Editing an antibody Fv against a Chitinophaga DUF4890 domain-containing protein

Target sequence: MVLKTKTRPAFLAAFLMLITFAASAQNKAILKDSTPEQLAKMQTEWMQEKLGLSTTQTAQVYDVNLQYARKNAPLLQSTAGKRSRFKKLKALQEEKLAALGKILDADQYKNYEALRKQMLNSIKESRK

Starting Fv, numbered sequentially along each chain: VH: QVQLVESGGGVVQPGGSLRLSCAASGFTFSDSALHWVRQVPGKGLEWVAIILQEIGKEYYADSVQGRFTISRDNSKKTLFLRMNSLRAEDTAVYYCAKDLQGSLAIAYWGQGTLVTVSS VL: DIQMTQSPSTLSASVGDRVTITCRASQGIKNELAWYQQKPGKAPKLLIYKASNLQSGVPSRFSGSGSGTEFTLTITSLQPEDFATYYCQQDYNGGTFGQGTKVEIK

The predicted pose of the binder on its target:
């Protein structure tokens, strides 16, 4: 199997961290055009591939991803100021990480955090 | 109030095919992981297949991989098992089953449907 | 598939006895283990999930313990209705069952 360096799968996993930055029009369209169920599915498939989720973890991670995609949706559609939305989305992301910590083992959680950080840094570099 | 009702069992020759159906009610069907489990009369339980929620990932026991297909129709609230290339060892009662919220443990079972593969 | 081995295969006991059934996994499954009770002609009934959580409606005389590869179901005071066959199931990867333990009246 050839490992490919793709921005799409890693990009999808970082969606919640990117909503507060001045992202490209394409990135904003993906977030706006996807239902919470579609976002949760994409995030879960990426996590399954990258973290090696068990059958049970895949089901549990999907439920968490869906829960937070639904909570994030009104904030993504809001006309409120960027600072207010960022603060709320950041708080939801912290809650989500805590929920995932109950499902992922220590190595999986560490890898998940590393992948999120790499994606965030990659997005920052691409916007410069 | 969860109900699972299997149908489609019967007698079939080796190498034949059957499709089992499971009508579900009393829960949000699309939010549930669903299972097929079989049991030879007088013998132990054997896992057959799992299909996850709307993500729809399918998992199969080694003994049926490549021969059986689990699927679901969320609009009809129906779970299916298509069984191809049937063998004598596939003779069993087949149960439709539903997970427990937050776990893949099986909280709800149907009554079962008998499949007999006889030469 | 992860293999699940129960012991003993058959156990004779009297009402009031403390009964212990063990289940061993061929590899680590963390706490993702369930216990079921089955009586002849009936579908299985969930007793314990995630190794130690008692399912709603199950009497408190049932308990589960263990993690990793070794797990135990305990009935602290066997009742007449507890004579049945008991199965463990891992649900970490797939859903493999143990071969069962029949608990019989002595």
């Amino acid at each position: 199997m050839v490992l490919k360096t793709k921005t799409r799968p890693a990009f999808l996993a970082a969606f919640l961290m990117l909503i507060t930055f001045a992202a490209s029009a394409q990135n904003k369209a993906i977030l706006k055009d996807s239902t919470p169920e579609q976002l949760a599915k994409m995030q879960t498939e990426w996590m399954q591939e990258k973290l090696g989720l068990s059958t049970t973890q895949t089901a549990q991670v999907y439920d968490v991803n869906l829960q937070y995609a639904r909570k994030n949706a009104p904030l993504l559609q809001s006309t409120a100021g960027k600072r207010s939305r960022f603060k709320k989305l950041k708080a939801l992301q912290e809650e989500k990480l805590a929920a995932l910590g109950k499902i992922l083992d220590a190595d999986q959680y560490k890898n998940y955090e590393a992948l999120r950080k790499q994606m965030l840094n990659s997005i920052k570099e691409s916007r410069k | 109030q969860v109900q699972l009702v299997e149908s489609g069992g019967g007698v079939v020759q080796p190498g034949g095919s059957l499709r089992l159906s499971c009508a579900a009610s009393g829960f949000t069907f699309s939010d549930s992981a669903l299972h097929w489990v079989r049991q030879v009369p007088g013998k132990g339980l054997e896992w057959v297949a799992i299909i996850l929620q709307e993500i729809g990932k399918e998992y199969y026991a080694d003994s049926v991989q490549g021969r059986f297909t689990i699927s679901r129709d969320n609009s009809k609230k129906t779970l299916f098992l298509r069984m191809n290339s049937l063998r004598a060892e596939d003779t069993a009662v087949y149960y439709c089953a539903k997970d427990l919220q937050g776990s893949l443990a099986i909280a709800y079972w149907g009554q079962g449907t008998l499949v007999t593969v006889s030469s | 598939d992860i293999q699940m081995t129960q012991s003993p295969s058959t156990l004779s006991a009297s009402v009031g006895d403390r009964v212990t059934i063990t289940c061993r996994a061929s590899q680590g499954i963390k706490n993702e283990l369930a216990w079921y009770q089955q009586k002849p002609g009936k579908a299985p009934k969930l007793l314990i999930y995630k190794a130690s959580n008692l399912q709603s409606g199950v009497p408190s005389r049932f308990s589960g313990s263990g993690s990793g590869t070794e797990f135990t179901l305990t009935i602290t005071s066997l009742q007449p209705e507890d004579f049945a066959t008991y199965y463990c199931q891992q649900d970490y990867n797939g859903g493999t069952f143990g071969q069962g333990t029949k608990v019989e009246i002595k």

All structures and binding effects described here were computed, and none was measured.

Light Tyr92Arg + Asn93Ile gave a large predicted loss. In the starting design, these CDR-L3 residues lay against target Ser54 and made backbone-mediated hydrogen bonds along the target's Ser54 to Thr56 stretch. The variant could not be placed with confidence. A new charge or a branched hydrophobic side chain may have disturbed that close fit, but the two effects could not be separated.

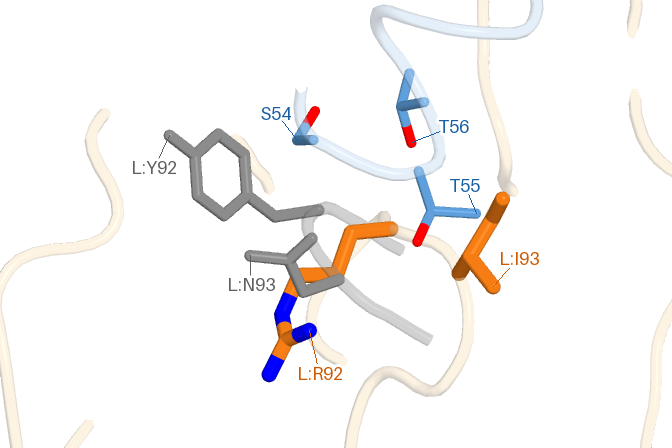
Light Tyr92Arg + Asn93Ile overlaid on the earlier pose near target Ser54, Thr55 and Thr56, with old side chains gray, new ones orange and target residues blue. Each close-up shows one of several predicted models, with close polar atoms joined by dashes; the discussion ignores those that don't recur across predictions.

Heavy Leu52Phe also produced a large predicted loss. The CDR-H2 leucine had packed against Thr58 and Ala59 on a target helix. No reliable pose emerged with phenylalanine, whose rigid ring was probably too bulky for the spot.

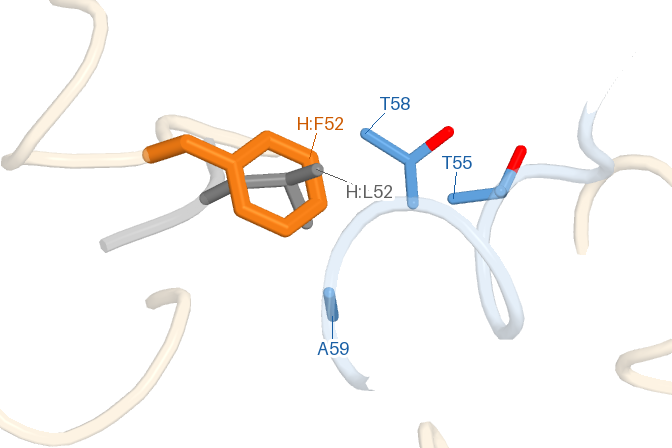
Heavy Leu52Phe overlaid on the earlier pose beside target Thr55, Thr58 and Ala59.

With light Lys30Asn, the result was a predicted loss. This CDR-L1 lysine had formed a salt bridge with target Asp105. The new pose was uncertain, but asparagine is shorter and neutral, so giving up the charge pair was the likely cost.

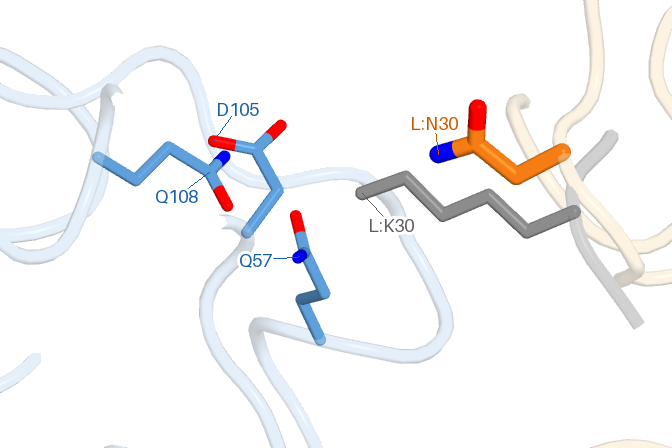
Light Lys30Asn with target Gln57, Asp105 and Gln108.

Heavy Tyr59Leu came out as a predicted loss. The tyrosine, in CDR-H2, had hydrogen-bonded to target Gln48 while resting against target Thr55. Leucine has neither the hydroxyl nor the flat ring, which may explain why the variant found no dependable placement.

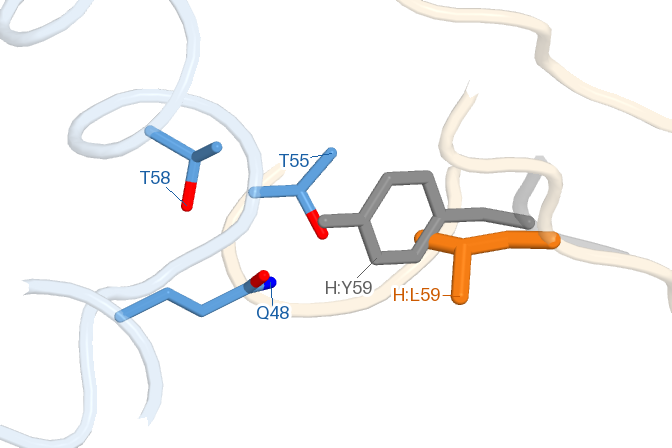
Heavy Tyr59Leu with target Gln48, Thr55 and Thr58.

Light Asp91Gly brought a predicted gain and became the running best. The CDR-L3 aspartate had hydrogen-bonded to target Thr56 through its backbone. Glycine kept that bond and added one between the two backbones. Nearby, light Glu32 gained a hydrogen bond to target Ser54, while light Tyr92 lost its own to that serine. Removing the side chain plausibly let the loop settle into a better backbone pairing.

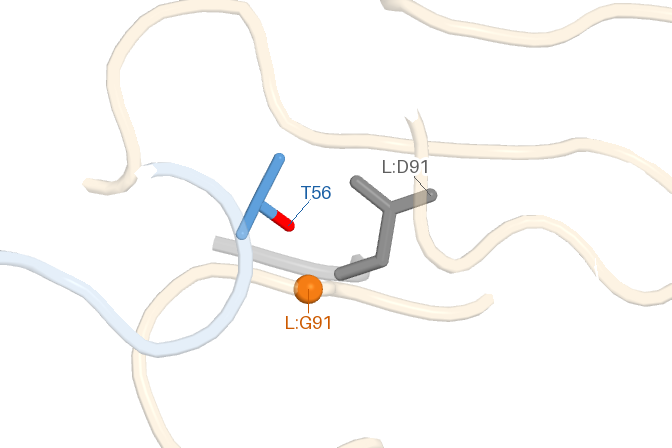
Light Asp91Gly with target Thr56.

On that new background, light Gly94Pro led to a predicted loss. The glycine's backbone had hydrogen-bonded to target Thr55, and the proline variant had no trustworthy pose. Proline adds bulk, restricts the backbone and lacks an amide hydrogen, any of which could have upset this part of CDR-L3.

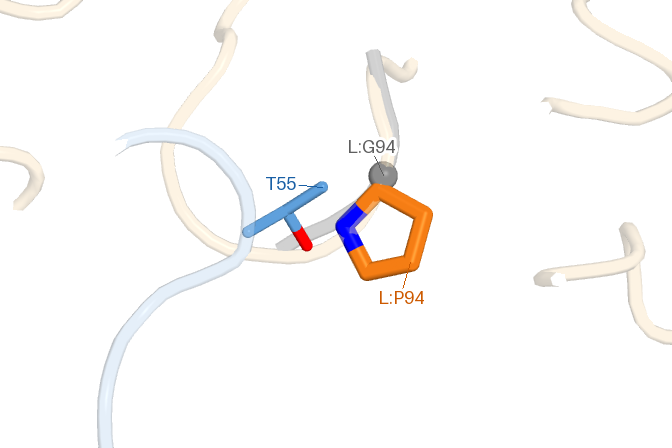
Light Gly94Pro with target Thr55.

Heavy Ile55Thr caused a large predicted loss. In the running best, this CDR-H2 isoleucine packed against target Thr44 and Tyr62. Its replacement left the binding mode unresolved. Threonine is also branched at the beta carbon but is smaller and polar, suggesting that the patch needed more hydrophobic surface.

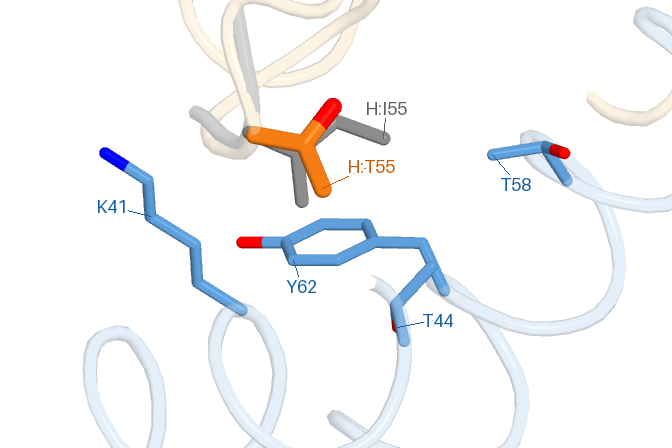
Heavy Ile55Thr with target Lys41, Thr44, Thr58 and Tyr62.

For heavy Gly102Leu + Leu104Val, the outcome was a predicted loss. In CDR-H3, Gly102 had made a backbone hydrogen bond to target Gln60, and Leu104 had covered target Thr55 and Thr56. The new contacts could not be established. Crowding at the first position or shorter reach at the second could have been responsible.

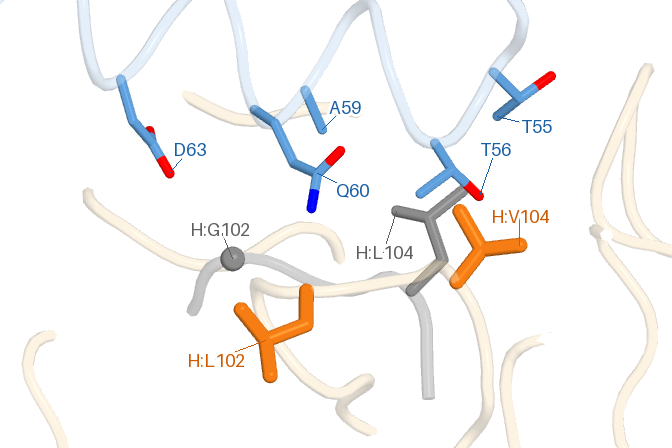
Heavy Gly102Leu + Leu104Val with target Thr55, Thr56, Ala59, Gln60 and Asp63.

Heavy Tyr59Met registered a predicted loss. Methionine is flexible, but it is a poor substitute for tyrosine's hydrogen bond to target Gln48 and its ring against target Thr55, and the pose was again uncertain. Together with the leucine result, this suggested that hydrophobicity alone was not enough here.

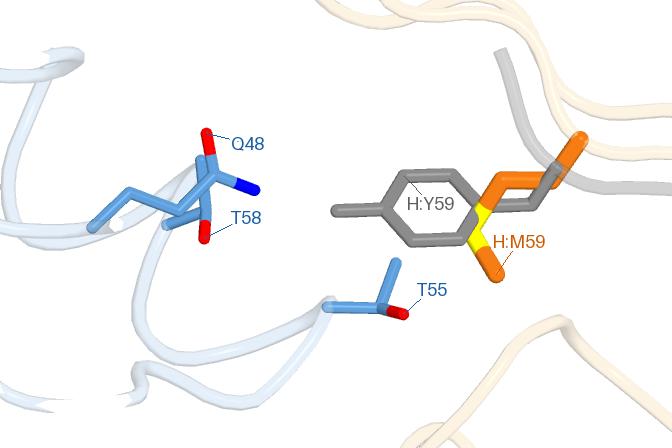
Heavy Tyr59Met with target Gln48, Thr55 and Thr58.

A large predicted loss followed heavy Leu104Lys. The leucine had nestled against target Thr55 and Thr56, and no convincing complex was found with lysine. Threonines offer methyl groups for packing but no opposite charge, so partly burying a lysine there was probably costly.

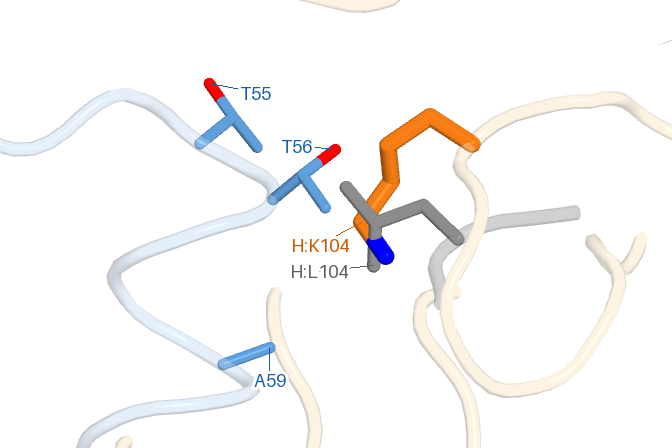
Heavy Leu104Lys with target Thr55, Thr56 and Ala59.

Heavy Gly102Thr + light Gly94His yielded a predicted loss. Light His94 retained the backbone hydrogen bond to target Thr55, and light Tyr92 and Asn93 gained contacts around target Ser54 and Thr56. Heavy Thr102, however, lost the bond to target Gln60 and made no lasting contact. Heavy Gln53 also let go of target Ala59, and heavy Leu104 of target Thr56. The heavy-chain side seemed to have loosened, though either edit could have caused that.

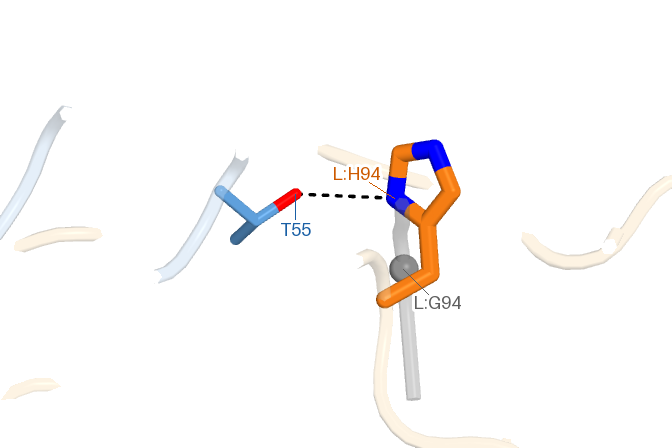
Light Gly94His, one of the two edits, with target Thr55.

Light Gly94Leu on its own meant a large predicted loss. Where glycine's backbone had bonded to target Thr55, leucine gave no well-defined pose. All three variants that put a side chain here had lost ground, so space or backbone freedom was probably limited, although histidine had shown that the bond itself could survive.

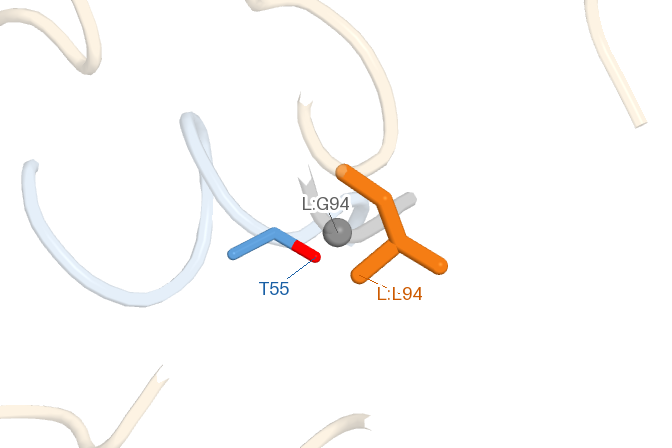
Light Gly94Leu with target Thr55.

Heavy Ile55Leu delivered a predicted gain and was carried forward as the running best. Leucine preserved the isoleucine's packing on target Thr44 and Tyr62 and also reached target Lys41. It is similarly hydrophobic but branches farther from the backbone, which apparently let it cover more of the patch. That reading also fitted the loss with the smaller, polar threonine.

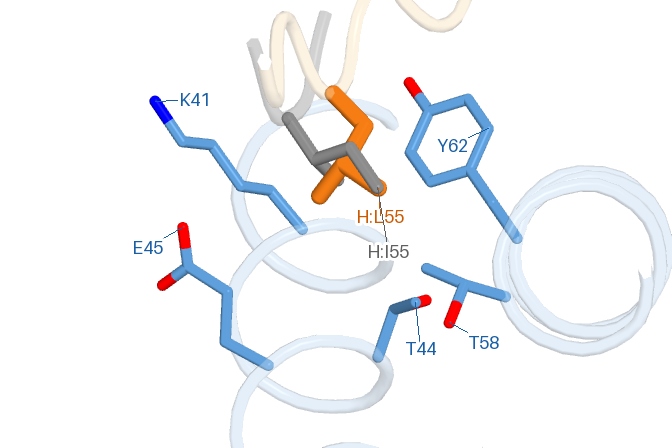
Heavy Ile55Leu with target Lys41, Thr44, Glu45, Thr58 and Tyr62.

Heavy Asp31Arg + light Tyr92His showed a predicted gain, and both edits joined the running best. Heavy Asp31, in CDR-H1, had only grazed target Asp63, Leu66 and Arg70. The new arginine sat near target Arg70, a normally unfavorable meeting of like charges. Light His92 matched the tyrosine's packing on target Ser54 and its backbone hydrogen bonds to target Thr55. These contacts did not explain the gain, and neither edit was tested alone.

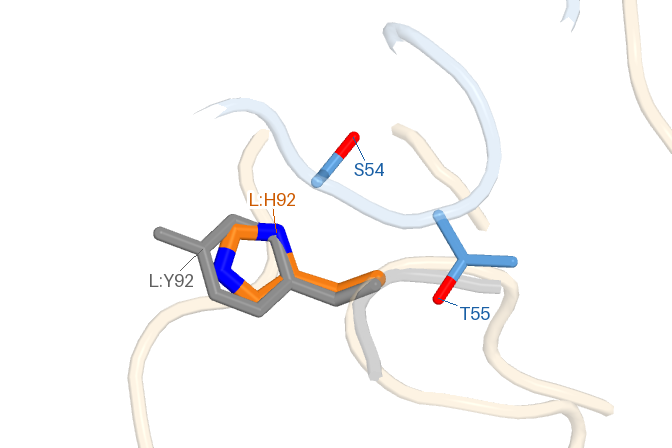
Light Tyr92His, one of the two edits, with target Ser54 and Thr55.

The best design overall therefore carried heavy Asp31Arg + Ile55Leu and light Asp91Gly + Tyr92His. It represented a large predicted gain over the start, with a moderately confident modelled interface.

Final sequence: VH: QVQLVESGGGVVQPGGSLRLSCAASGFTFSRSALHWVRQVPGKGLEWVAIILQELGKEYYADSVQGRFTISRDNSKKTLFLRMNSLRAEDTAVYYCAKDLQGSLAIAYWGQGTLVTVSS VL: DIQMTQSPSTLSASVGDRVTITCRASQGIKNELAWYQQKPGKAPKLLIYKASNLQSGVPSRFSGSGSGTEFTLTITSLQPEDFATYYCQQGHNGGTFGQGTKVEIK

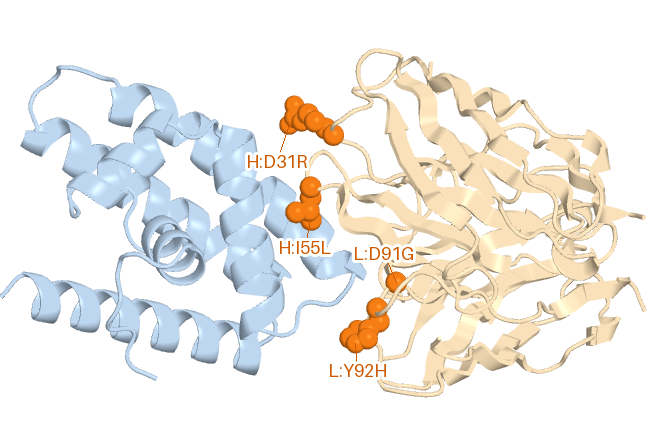
The whole final complex, with the target pale blue, the binder pale orange and side chains that differ from the start as orange spheres.

The predictions favored a close backbone fit between CDR-L3 and target Ser54 to Thr56, with glycine at light 91 and 94 and a ring, histidine or tyrosine, at light 92. They favored leucine at heavy 52 against target Thr58 and Ala59, at heavy 55 against target Lys41, Thr44 and Tyr62, and at heavy 104 against target Thr55 and Thr56.

The preferred polar partners were heavy Tyr59 for target Gln48 and light Lys30 for target Asp105. Heavy Gly102, bonded to target Gln60, also looked worth keeping, though it was only changed in pairs. Heavy Gln53 and Gln101 hydrogen-bonded to target Asp63 but were never edited, and the value of heavy Arg31 remained unclear.

The predictions argued against an aromatic ring at heavy 52, a small polar residue at heavy 55, a positive charge at heavy 104, added bulk at light 94, and replacements that gave up the hydrogen bond of heavy Tyr59 or the salt bridge of light Lys30.